The starting design was an antibody Fv set against a bacterial protein containing a glycosyl transferase family 28 C-terminal domain.

Target sequence: MILVAVGTTDFDALLQTMDELSTSLPEKMIMQIGRGQYTPKHCEYFRFAPSLSPYYERASLVVSHGGLGIVTEVLTRGRPLVAVEDPDQPDRHQREILSIWEQEGHLIWCKDLKTLPESIAQARLRHFRPYVPPECQIHEIVAEFLSSLR

Starting design: VH: QVQLVQSGAEVKKPGASVKVSCKASGYTFTNYKISWVRQAPGQGIEWMGWISPLSGVANYAQKVQGRVTMTTDRSTSTAYMDLRSLRSDDTAVYYCARGDFVEIEGILLRTGLGVWGQGTTVTVSS VL: DVVMTQSPLSLPVTLGQPASISCRSSQSLVDVFGNNDLNWFQQRPGQSPRRLIYKASNRDSGVPDRFSGSGSGTDFTLKISRVEAEDVGFYYCMQNYEYPFTFGGGTKVEIK

This is the structural model for those sequences.
């Protein structure tokens, strides 16, 4: 199935675009709509779940906003990803990082909703390069901080 | 009241075509796919495909690809199934059917084929 | 395609006695929400199929409570607690987990 995910935010333009597109696709689509005002008419949906991991495990393709949290979650699970820019909430940092990750072959970065059907078609044919997240060292930083307070 | 009303019975010769209509009422026609199924005499039910009235896109079961065309007319809220190059083993009752949505524990879920037309008998005989 | 296998093919029953019909799928029908995408249909002689059960265990509106569905994953059962004369006909399971939708071969329920 195709998973559309907006995390804890809203992205009604993406939701509406994908909902309408679902009527022309043979594959089932499920939408995680978060705080969005748009209510899907053509596919199953939910707002929130304790974790999106079960949905990522079943997805053949994920379509999301460009939020780095959700993008990293999808890439760490090794799922094909089309990340979509919200034209009403531009984010220079997000664009810089996602452009690099697209260039490195980790995802497709869709900058225009009008081209989303083409991005989805490309994602079905493409072999994505695996993403390896940086090692987390936060426990060492916290331990040093606590020691310094003595 | 959601309703699907089909065209009347048809008798055809081998090699001819048949076009069955399915008029929808009581709901927004473009919001739901229409499925077509058939049932030969004394046999089980075979799903033939669906069409979306919104996009006009149809998806056919592999067993019937090449001989079937599904279309819709939004202005009359009517779906059509056209079966070509008829053979005697196409003799069956043809149904249109539509899914519905149900709410279970705060999630809106699609269900399968909750609304059915009355059926259209197509007889193919030499 | 998901293959649906029903048993028995023919089920003669005595009025007022229970009846049970089995349906097995070639793969799990559990969706990502944890629901089973399985439906049960009744087809009385000369009539269109009528859905009795959706999502494996939910009765449709107007369906008598003597009908119940159970099971999960690949194994499903339709039960009639007390068979009535009007229950004669064919019963089909159908999966709507993925396209194409596929039906079981049917079970003929008839009175002894």
């Amino acid at each position: 199935m195709i998973l559309v995910a907006v995390g804890t935010t809203d992205f009604d333009a993406l939701l509406q675009t994908m909902d309408e597109l679902s009527t022309s696709l043979p594959e089932k689509m499920i939408m995680q709509i978060g705080r969005g005002q748009y209510t899907p008419k053509h596919c199953e949906y939910f707002r929130f779940a304790p974790s999106l991991s079960p949905y990522y495990e079943r997805a053949s393709l994920v379509v999301s906003h460009g939020g780095l949290g959700i993008v990293t979650e999808v890439l760490t699970r090794g799922r094909p990803l089309v990340a979509v820019e919200d034209p009403d909430q531009p984010d220079r940092h997000q664009r810089e990082i996602l452009s690099i990750w697209e260039q490195e072959g980790h995802l497709i970065w869709c900058k225009d909703l009008k081209t989303l059907p083409e991005s989805i078609a490309q994602a079905r044919l493409r072999h994505f390069r695996p993403y390896v997240p940086p090692e987390c060292q936060i426990h060492e930083i916290v331990a040093e901080f606590l020691s310094s307070l003595r | 009241q959601v309703q699907l009303v089909q065209s009347g019975a048809e008798v055809k010769k081998p090699g001819a075509s048949v076009k069955v209509s399915c008029k929808a009422s009581g709901y927004t026609f473009t919001n739901y796919k229409i499925s077509w199924v058939r049932q030969a005499p004394g046999q089980g039910i075979e799903w033939m495909g669906w069409i979306s009235p919104l996009s006009g896109v149809a998806n056919y079961a592999q067993k019937v690809q090449g001989r079937v065309t599904m279309t819709t007319d939004r202005s009359t809220s009517t779906a059509y199934m056209d079966l070509r190059s008829l053979r005697s083993d196409d003799t069956a009752v043809y149904y249109c059917a539509r899914g519905d949505f149900v709410e279970i524990e705060g999630i809106l879920l699609r269900t399968g084929l909750g609304v059915w037309g009355q059926g259209t008998t197509v007889t193919v005989s030499s | 395609d998901v293959v649906m296998t029903q048993s028995p093919l023919s089920l003669p029953v005595t009025l007022g006695q229970p009846a049970s019909i089995s349906c097995r799928s070639s793969q799990s029908l559990v969706d990502v929400f944890g629901n089973n995408d399985l439906n049960w249909f009744q087809q009385r002689p000369g009539q269109s199929p009528r859905r009795l059960i959706y999502k494996a265990s939910n009765r449709d509106s107007g369906v008598p409570d003597r009908f119940s569905g159970s099971g999960s994953g690949t194994d499903f059962t339709l039960k009639i607690s007390r068979v009535e004369a009007e229950d004669v006909g064919f019963y089909y399971c159908m999966q709507n987990y993925e396209y194409p939708f596929t039906f079981g071969g049917g079970t003929k329920v008839e009175i002894k």

All structures were computed, and each change in binding is a model's judgment of the interface rather than a measurement. Numbering is sequential along each chain. Binder residues are marked VH or VL, and the rest belong to the target.

CDR-H2 lay against Thr23 and Ser24 at the end of a target helix and reached across to His42. CDR-H3 followed the loop from His42 to Tyr45, where VH Arg110 made hydrogen bonds. VL Phe33 rested among Ile30, Glu44, Phe46 and Tyr55, and VL Asp37 formed a salt bridge with Lys28. This design served as the reference until a variant bettered it.

The first variant swapped VH Ser55 to Phe, and the predicted effect was negative. The serine, in CDR-H2, had hydrogen-bonded to the backbone of Thr23 while touching Thr23 and Ser24. With phenylalanine, the model could not place the binder reliably. The ring cannot make that bond and may have been too bulky so near the helix. The serine stayed.

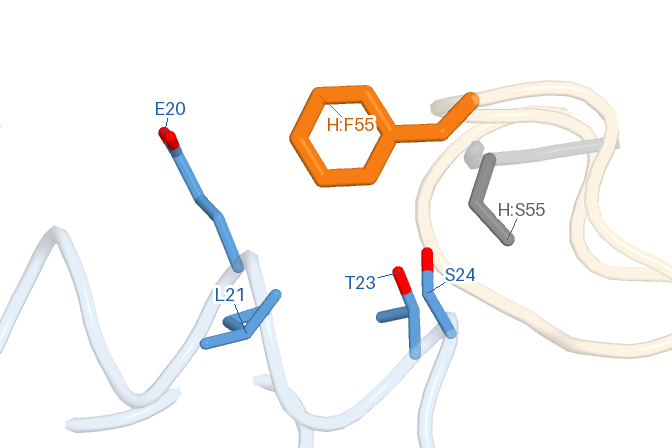
VH Ser55 to Phe near Glu20, Leu21, Thr23 and Ser24, with the old side chain gray, the new one orange and target residues blue. Only one of the repeated predictions is pictured each time, with dashes for its possible hydrogen bonds; the text follows the consensus of the predictions, so the two can differ.

Swapping the neighboring VH Leu54 to Phe had a positive predicted effect. Leucine had touched only His42, whereas phenylalanine also reached Glu20 and Thr23. The broader ring probably filled the space between helix and loop more completely. This variant became the reference.

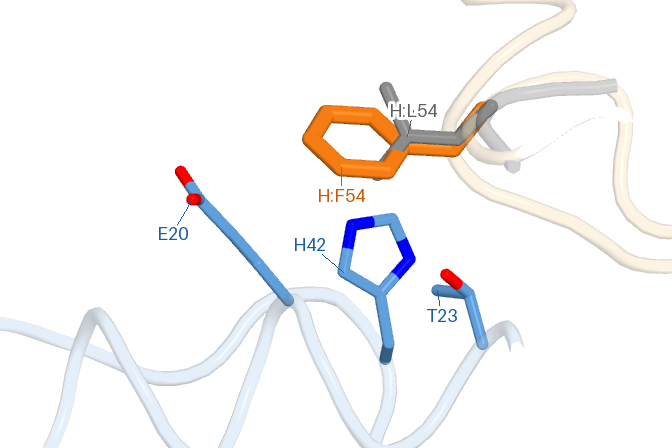
VH Leu54 to Phe with Glu20, Thr23 and His42.

VH Phe54 to Tyr was paired with VH Glu103 to Tyr, and the predicted effect was strongly negative. VH Tyr54 kept the ring's contacts and added a hydrogen bond to Glu20. In CDR-H3, VH Tyr103 bonded to Tyr45, where the glutamate had made no consistent contact. These gains did not explain the result, and neither swap could be blamed individually. Both were dropped.

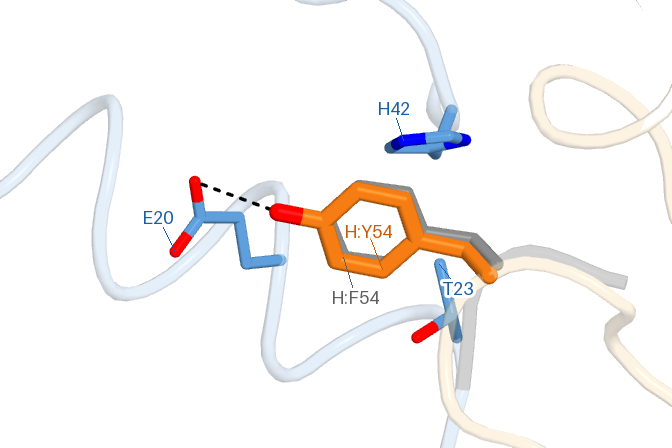
VH Phe54 to Tyr with Glu20, Thr23 and His42.

For VH Lys33 to Arg together with VH Asn59 to Leu, the predicted effect was positive. The CDR-H1 lysine had only grazed Ser22 and Leu25, but arginine hydrogen-bonded to the backbone of both, plausibly through its longer reach and multiple donors. In CDR-H2, leucine turned a marginal contact with Pro26 into nonpolar packing, while VH Trp50 lost its contact with Leu25. The credit could not be divided, and both swaps entered the reference.

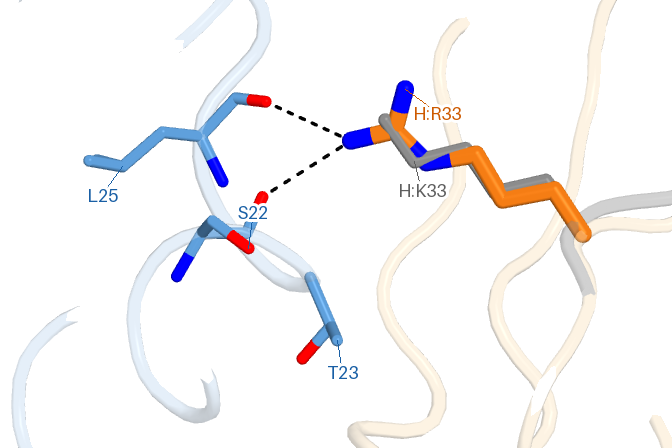
VH Lys33 to Arg with Ser22, Thr23 and Leu25.

A variant combining VH Arg33 to Gln and VL Asp37 to Tyr had a large negative predicted effect. Its placement was too uncertain for contacts to be read. Glutamine may have been too short to reach the backbone of Ser22 and Leu25. Tyrosine also replaced a negative charge with a bulky ring near Lys28, although the aspartate only brushed that lysine in this reference. Neither swap was kept.

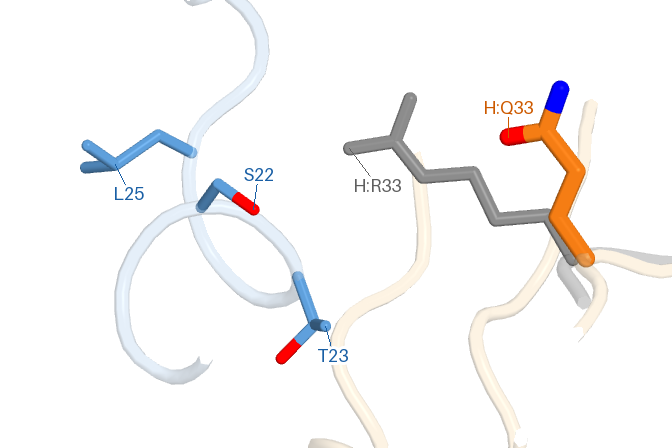
VH Arg33 to Gln, overlaid on the reference pose, with Ser22, Thr23 and Leu25.

In CDR-L1, VL Phe33 to Val was about neutral in the prediction. Valine kept the contact with Tyr55 but gave up Ile30, Glu44 and Phe46. VL Asp31 also no longer sat close to the like-charged Glu44, so reduced repulsion may have offset the lost packing. The reference kept phenylalanine.

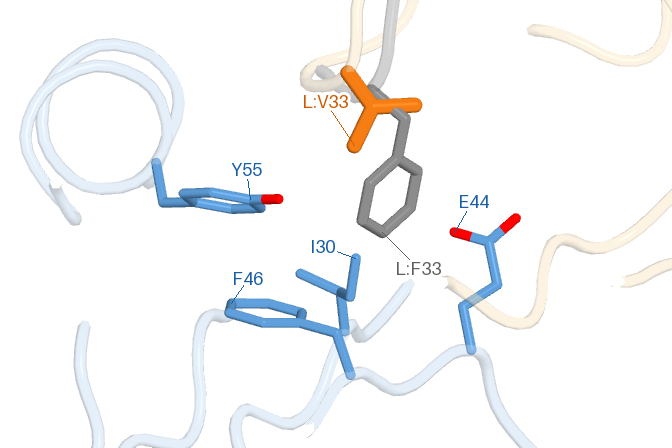
VL Phe33 to Val with Ile30, Glu44, Phe46 and Tyr55.

When VH Phe54 was swapped back to Leu, the predicted effect was strongly negative. Leucine still touched Thr23 and His42 but no longer reached Glu20. Phenylalanine had now outperformed leucine in two backgrounds, supporting the idea that this site suited a broad, flat side chain. The ring was retained.

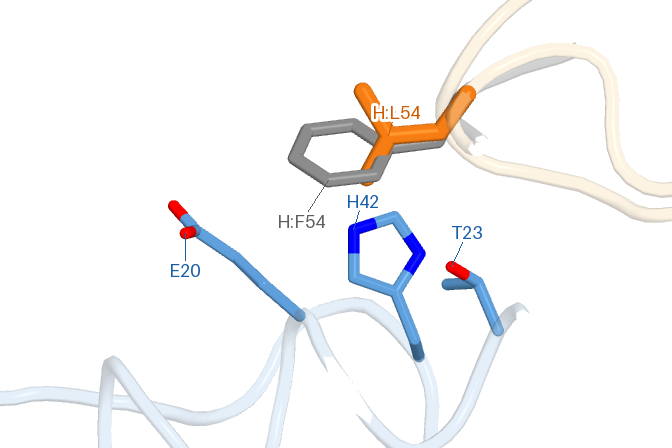
VH Phe54 to Leu with Glu20, Thr23 and His42.

VH Arg33 to Ile with VH Ser52 to Leu gave a sharply negative predicted effect. No dependable binding arrangement emerged. An isoleucine side chain cannot supply the arginine's hydrogen bonds, and leucine may have crowded Thr23, against which the small CDR-H2 serine had rested. Either could have been responsible, and both were discarded.

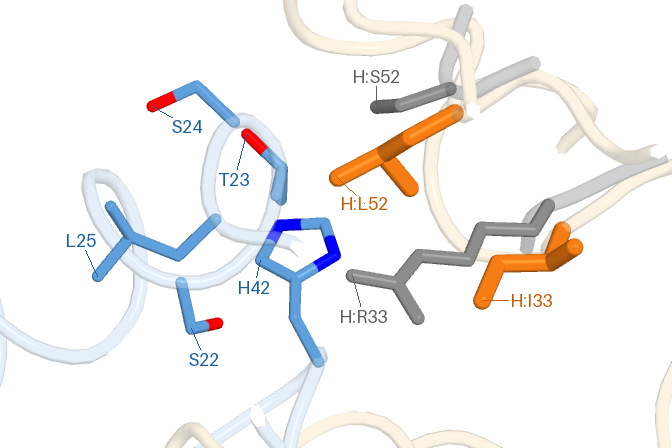
VH Arg33 to Ile and VH Ser52 to Leu, overlaid on the reference pose, with Ser22, Thr23, Ser24, Leu25 and His42.

The predicted effect of VL Tyr99 to Phe, in CDR-L3, was negligible. Both rings only skimmed Pro26, suggesting that the hydroxyl contributed little. The reference stood.

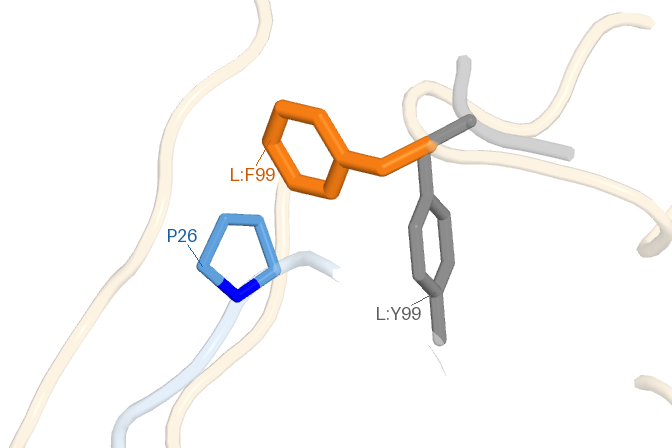
VL Tyr99 to Phe beside Pro26.

Swapping VH Ile107 to Val in CDR-H3 left predicted binding essentially unchanged. Both branched side chains lay against Phe46, so the extra carbon of isoleucine appeared dispensable. The swap was not carried forward.

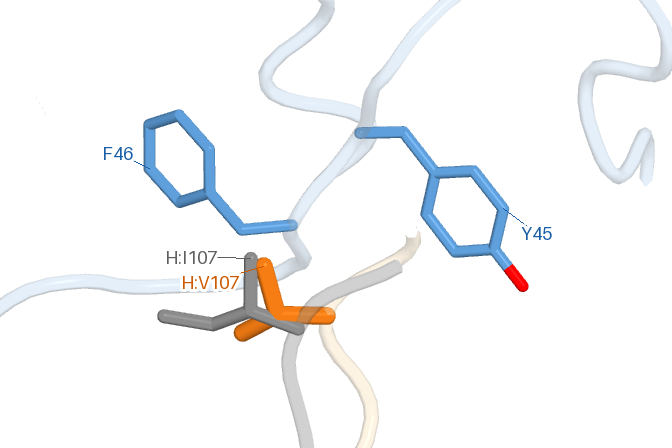
VH Ile107 to Val with Tyr45 and Phe46.

With VH Ser52 to Glu and VH Phe54 to Ile, the predicted effect was negative by a wide margin. The model could not settle on a placement. Glutamate brought bulk and charge to the serine's spot beside Thr23, and isoleucine removed the ring that had spanned Glu20, Thr23 and His42. Both were plausible liabilities, and the pair was set aside.

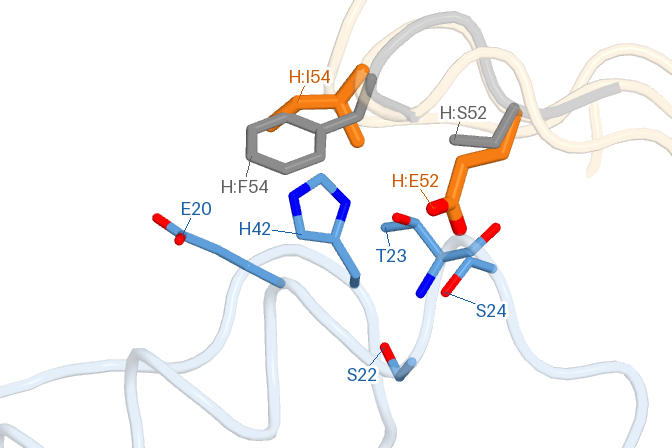
VH Ser52 to Glu and VH Phe54 to Ile, overlaid on the reference pose, with Glu20, Ser22, Thr23, Ser24 and His42.

VH Asn31 to Ser, alongside VH Ser52 to Gly, had a strongly negative predicted effect. The pose was again uncertain. The CDR-H1 asparagine had made a backbone hydrogen bond with His42, which serine could in principle preserve. Glycine removed the side chain touching Thr23 and may have loosened CDR-H2, but the cause was not isolated. The reference was unchanged.

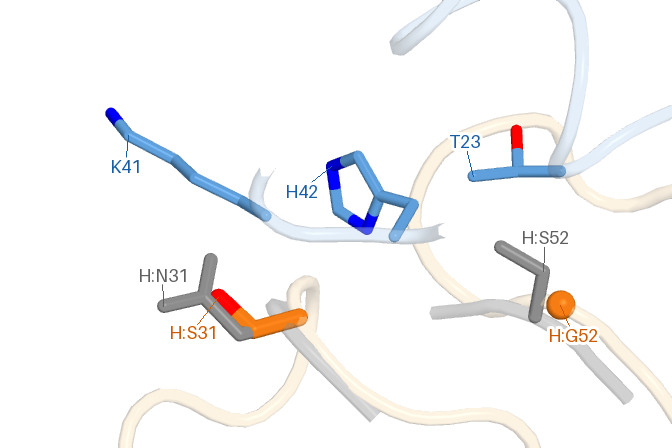
VH Asn31 to Ser and VH Ser52 to Gly with Thr23, Lys41 and His42.

The predicted effect of VH Leu108 to Arg was positive. This CDR-H3 leucine had rested against Tyr45 and shared a backbone-to-backbone hydrogen bond with it. Arginine preserved both, made contact with Lys41, and added hydrogen bonds to the backbone of Pro40, Lys41 and Cys43. Its long stem probably stood in for leucine while its tip engaged the loop's carbonyls. This variant became the reference.

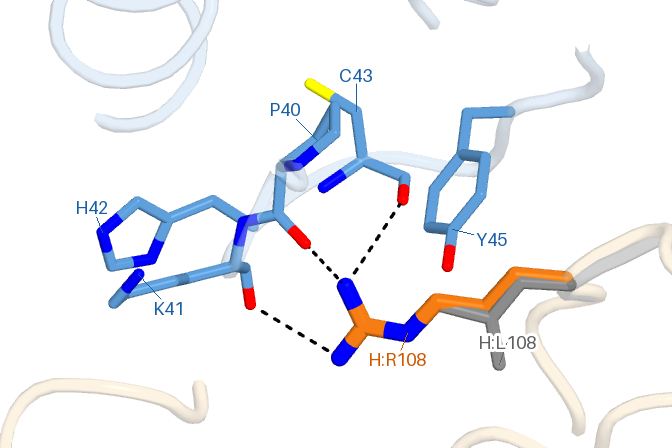
VH Leu108 to Arg with Pro40, Lys41, His42, Cys43 and Tyr45.

Pairing VH Leu59 to Asn with VH Gly99 to Glu was roughly neutral in predicted effect. Asparagine weakened the contact with Pro26, and position 99 in CDR-H3 had no consistent target contact with either residue. Elsewhere, VH Glu103 gained packing and a hydrogen bond with Tyr45. This hinted that VH Arg33 had mattered more than VH Leu59 in their joint gain, though the new contacts could have masked a loss. Neither swap was adopted.

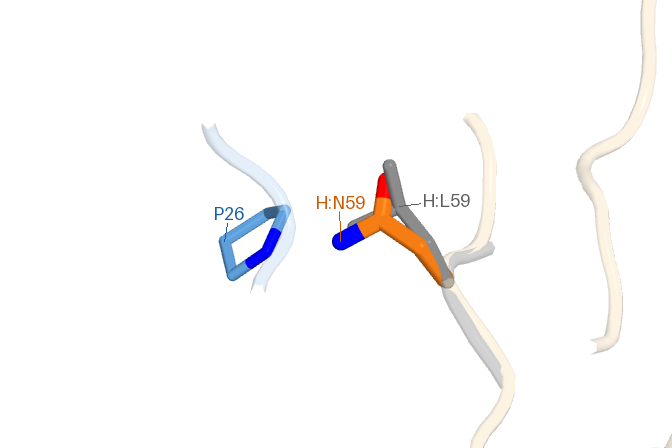
VH Leu59 to Asn beside Pro26.

The best design carried VH Lys33 to Arg, VH Leu54 to Phe, VH Asn59 to Leu and VH Leu108 to Arg. Its interface was modelled with confidence, and its predicted binding was far better than that of the start.

Final design: VH: QVQLVQSGAEVKKPGASVKVSCKASGYTFTNYRISWVRQAPGQGIEWMGWISPFSGVALYAQKVQGRVTMTTDRSTSTAYMDLRSLRSDDTAVYYCARGDFVEIEGIRLRTGLGVWGQGTTVTVSS VL: DVVMTQSPLSLPVTLGQPASISCRSSQSLVDVFGNNDLNWFQQRPGQSPRRLIYKASNRDSGVPDRFSGSGSGTDFTLKISRVEAEDVGFYYCMQNYEYPFTFGGGTKVEIK

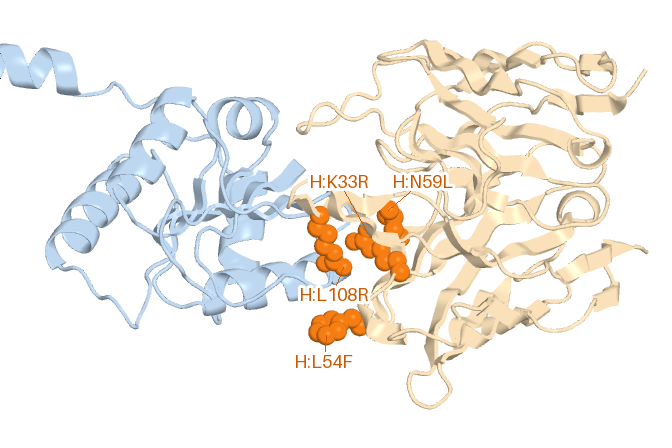
The final complex, with the target pale blue, the binder pale orange and the side chains that differ from the start as orange spheres.

Overall, the predictions favored a phenylalanine ring at VH 54, spanning Glu20, Thr23 and His42, and long hydrogen-bond donors aimed at the target's backbone. VH Arg108 filled that role at Pro40, Lys41 and Cys43. VH Arg33 did so at Ser22 and Leu25, though it was never swapped alone. VH Arg110 and the CDR-L1 contacts with Arg58 remained in the interface but went untested.

Beside Thr23, the predictions favored keeping small, polar serines at VH 52 and 55, with the evidence at 52 coming only from paired swaps. They argued against a bulky ring at VH 55, an aliphatic residue at VH 54, and tyrosines at VH 54 and 103 together, despite the added hydrogen bonds. VH 59, VH 107, VL 33 and VL 99 appeared more tolerant, accepting smaller or similar side chains with little predicted change.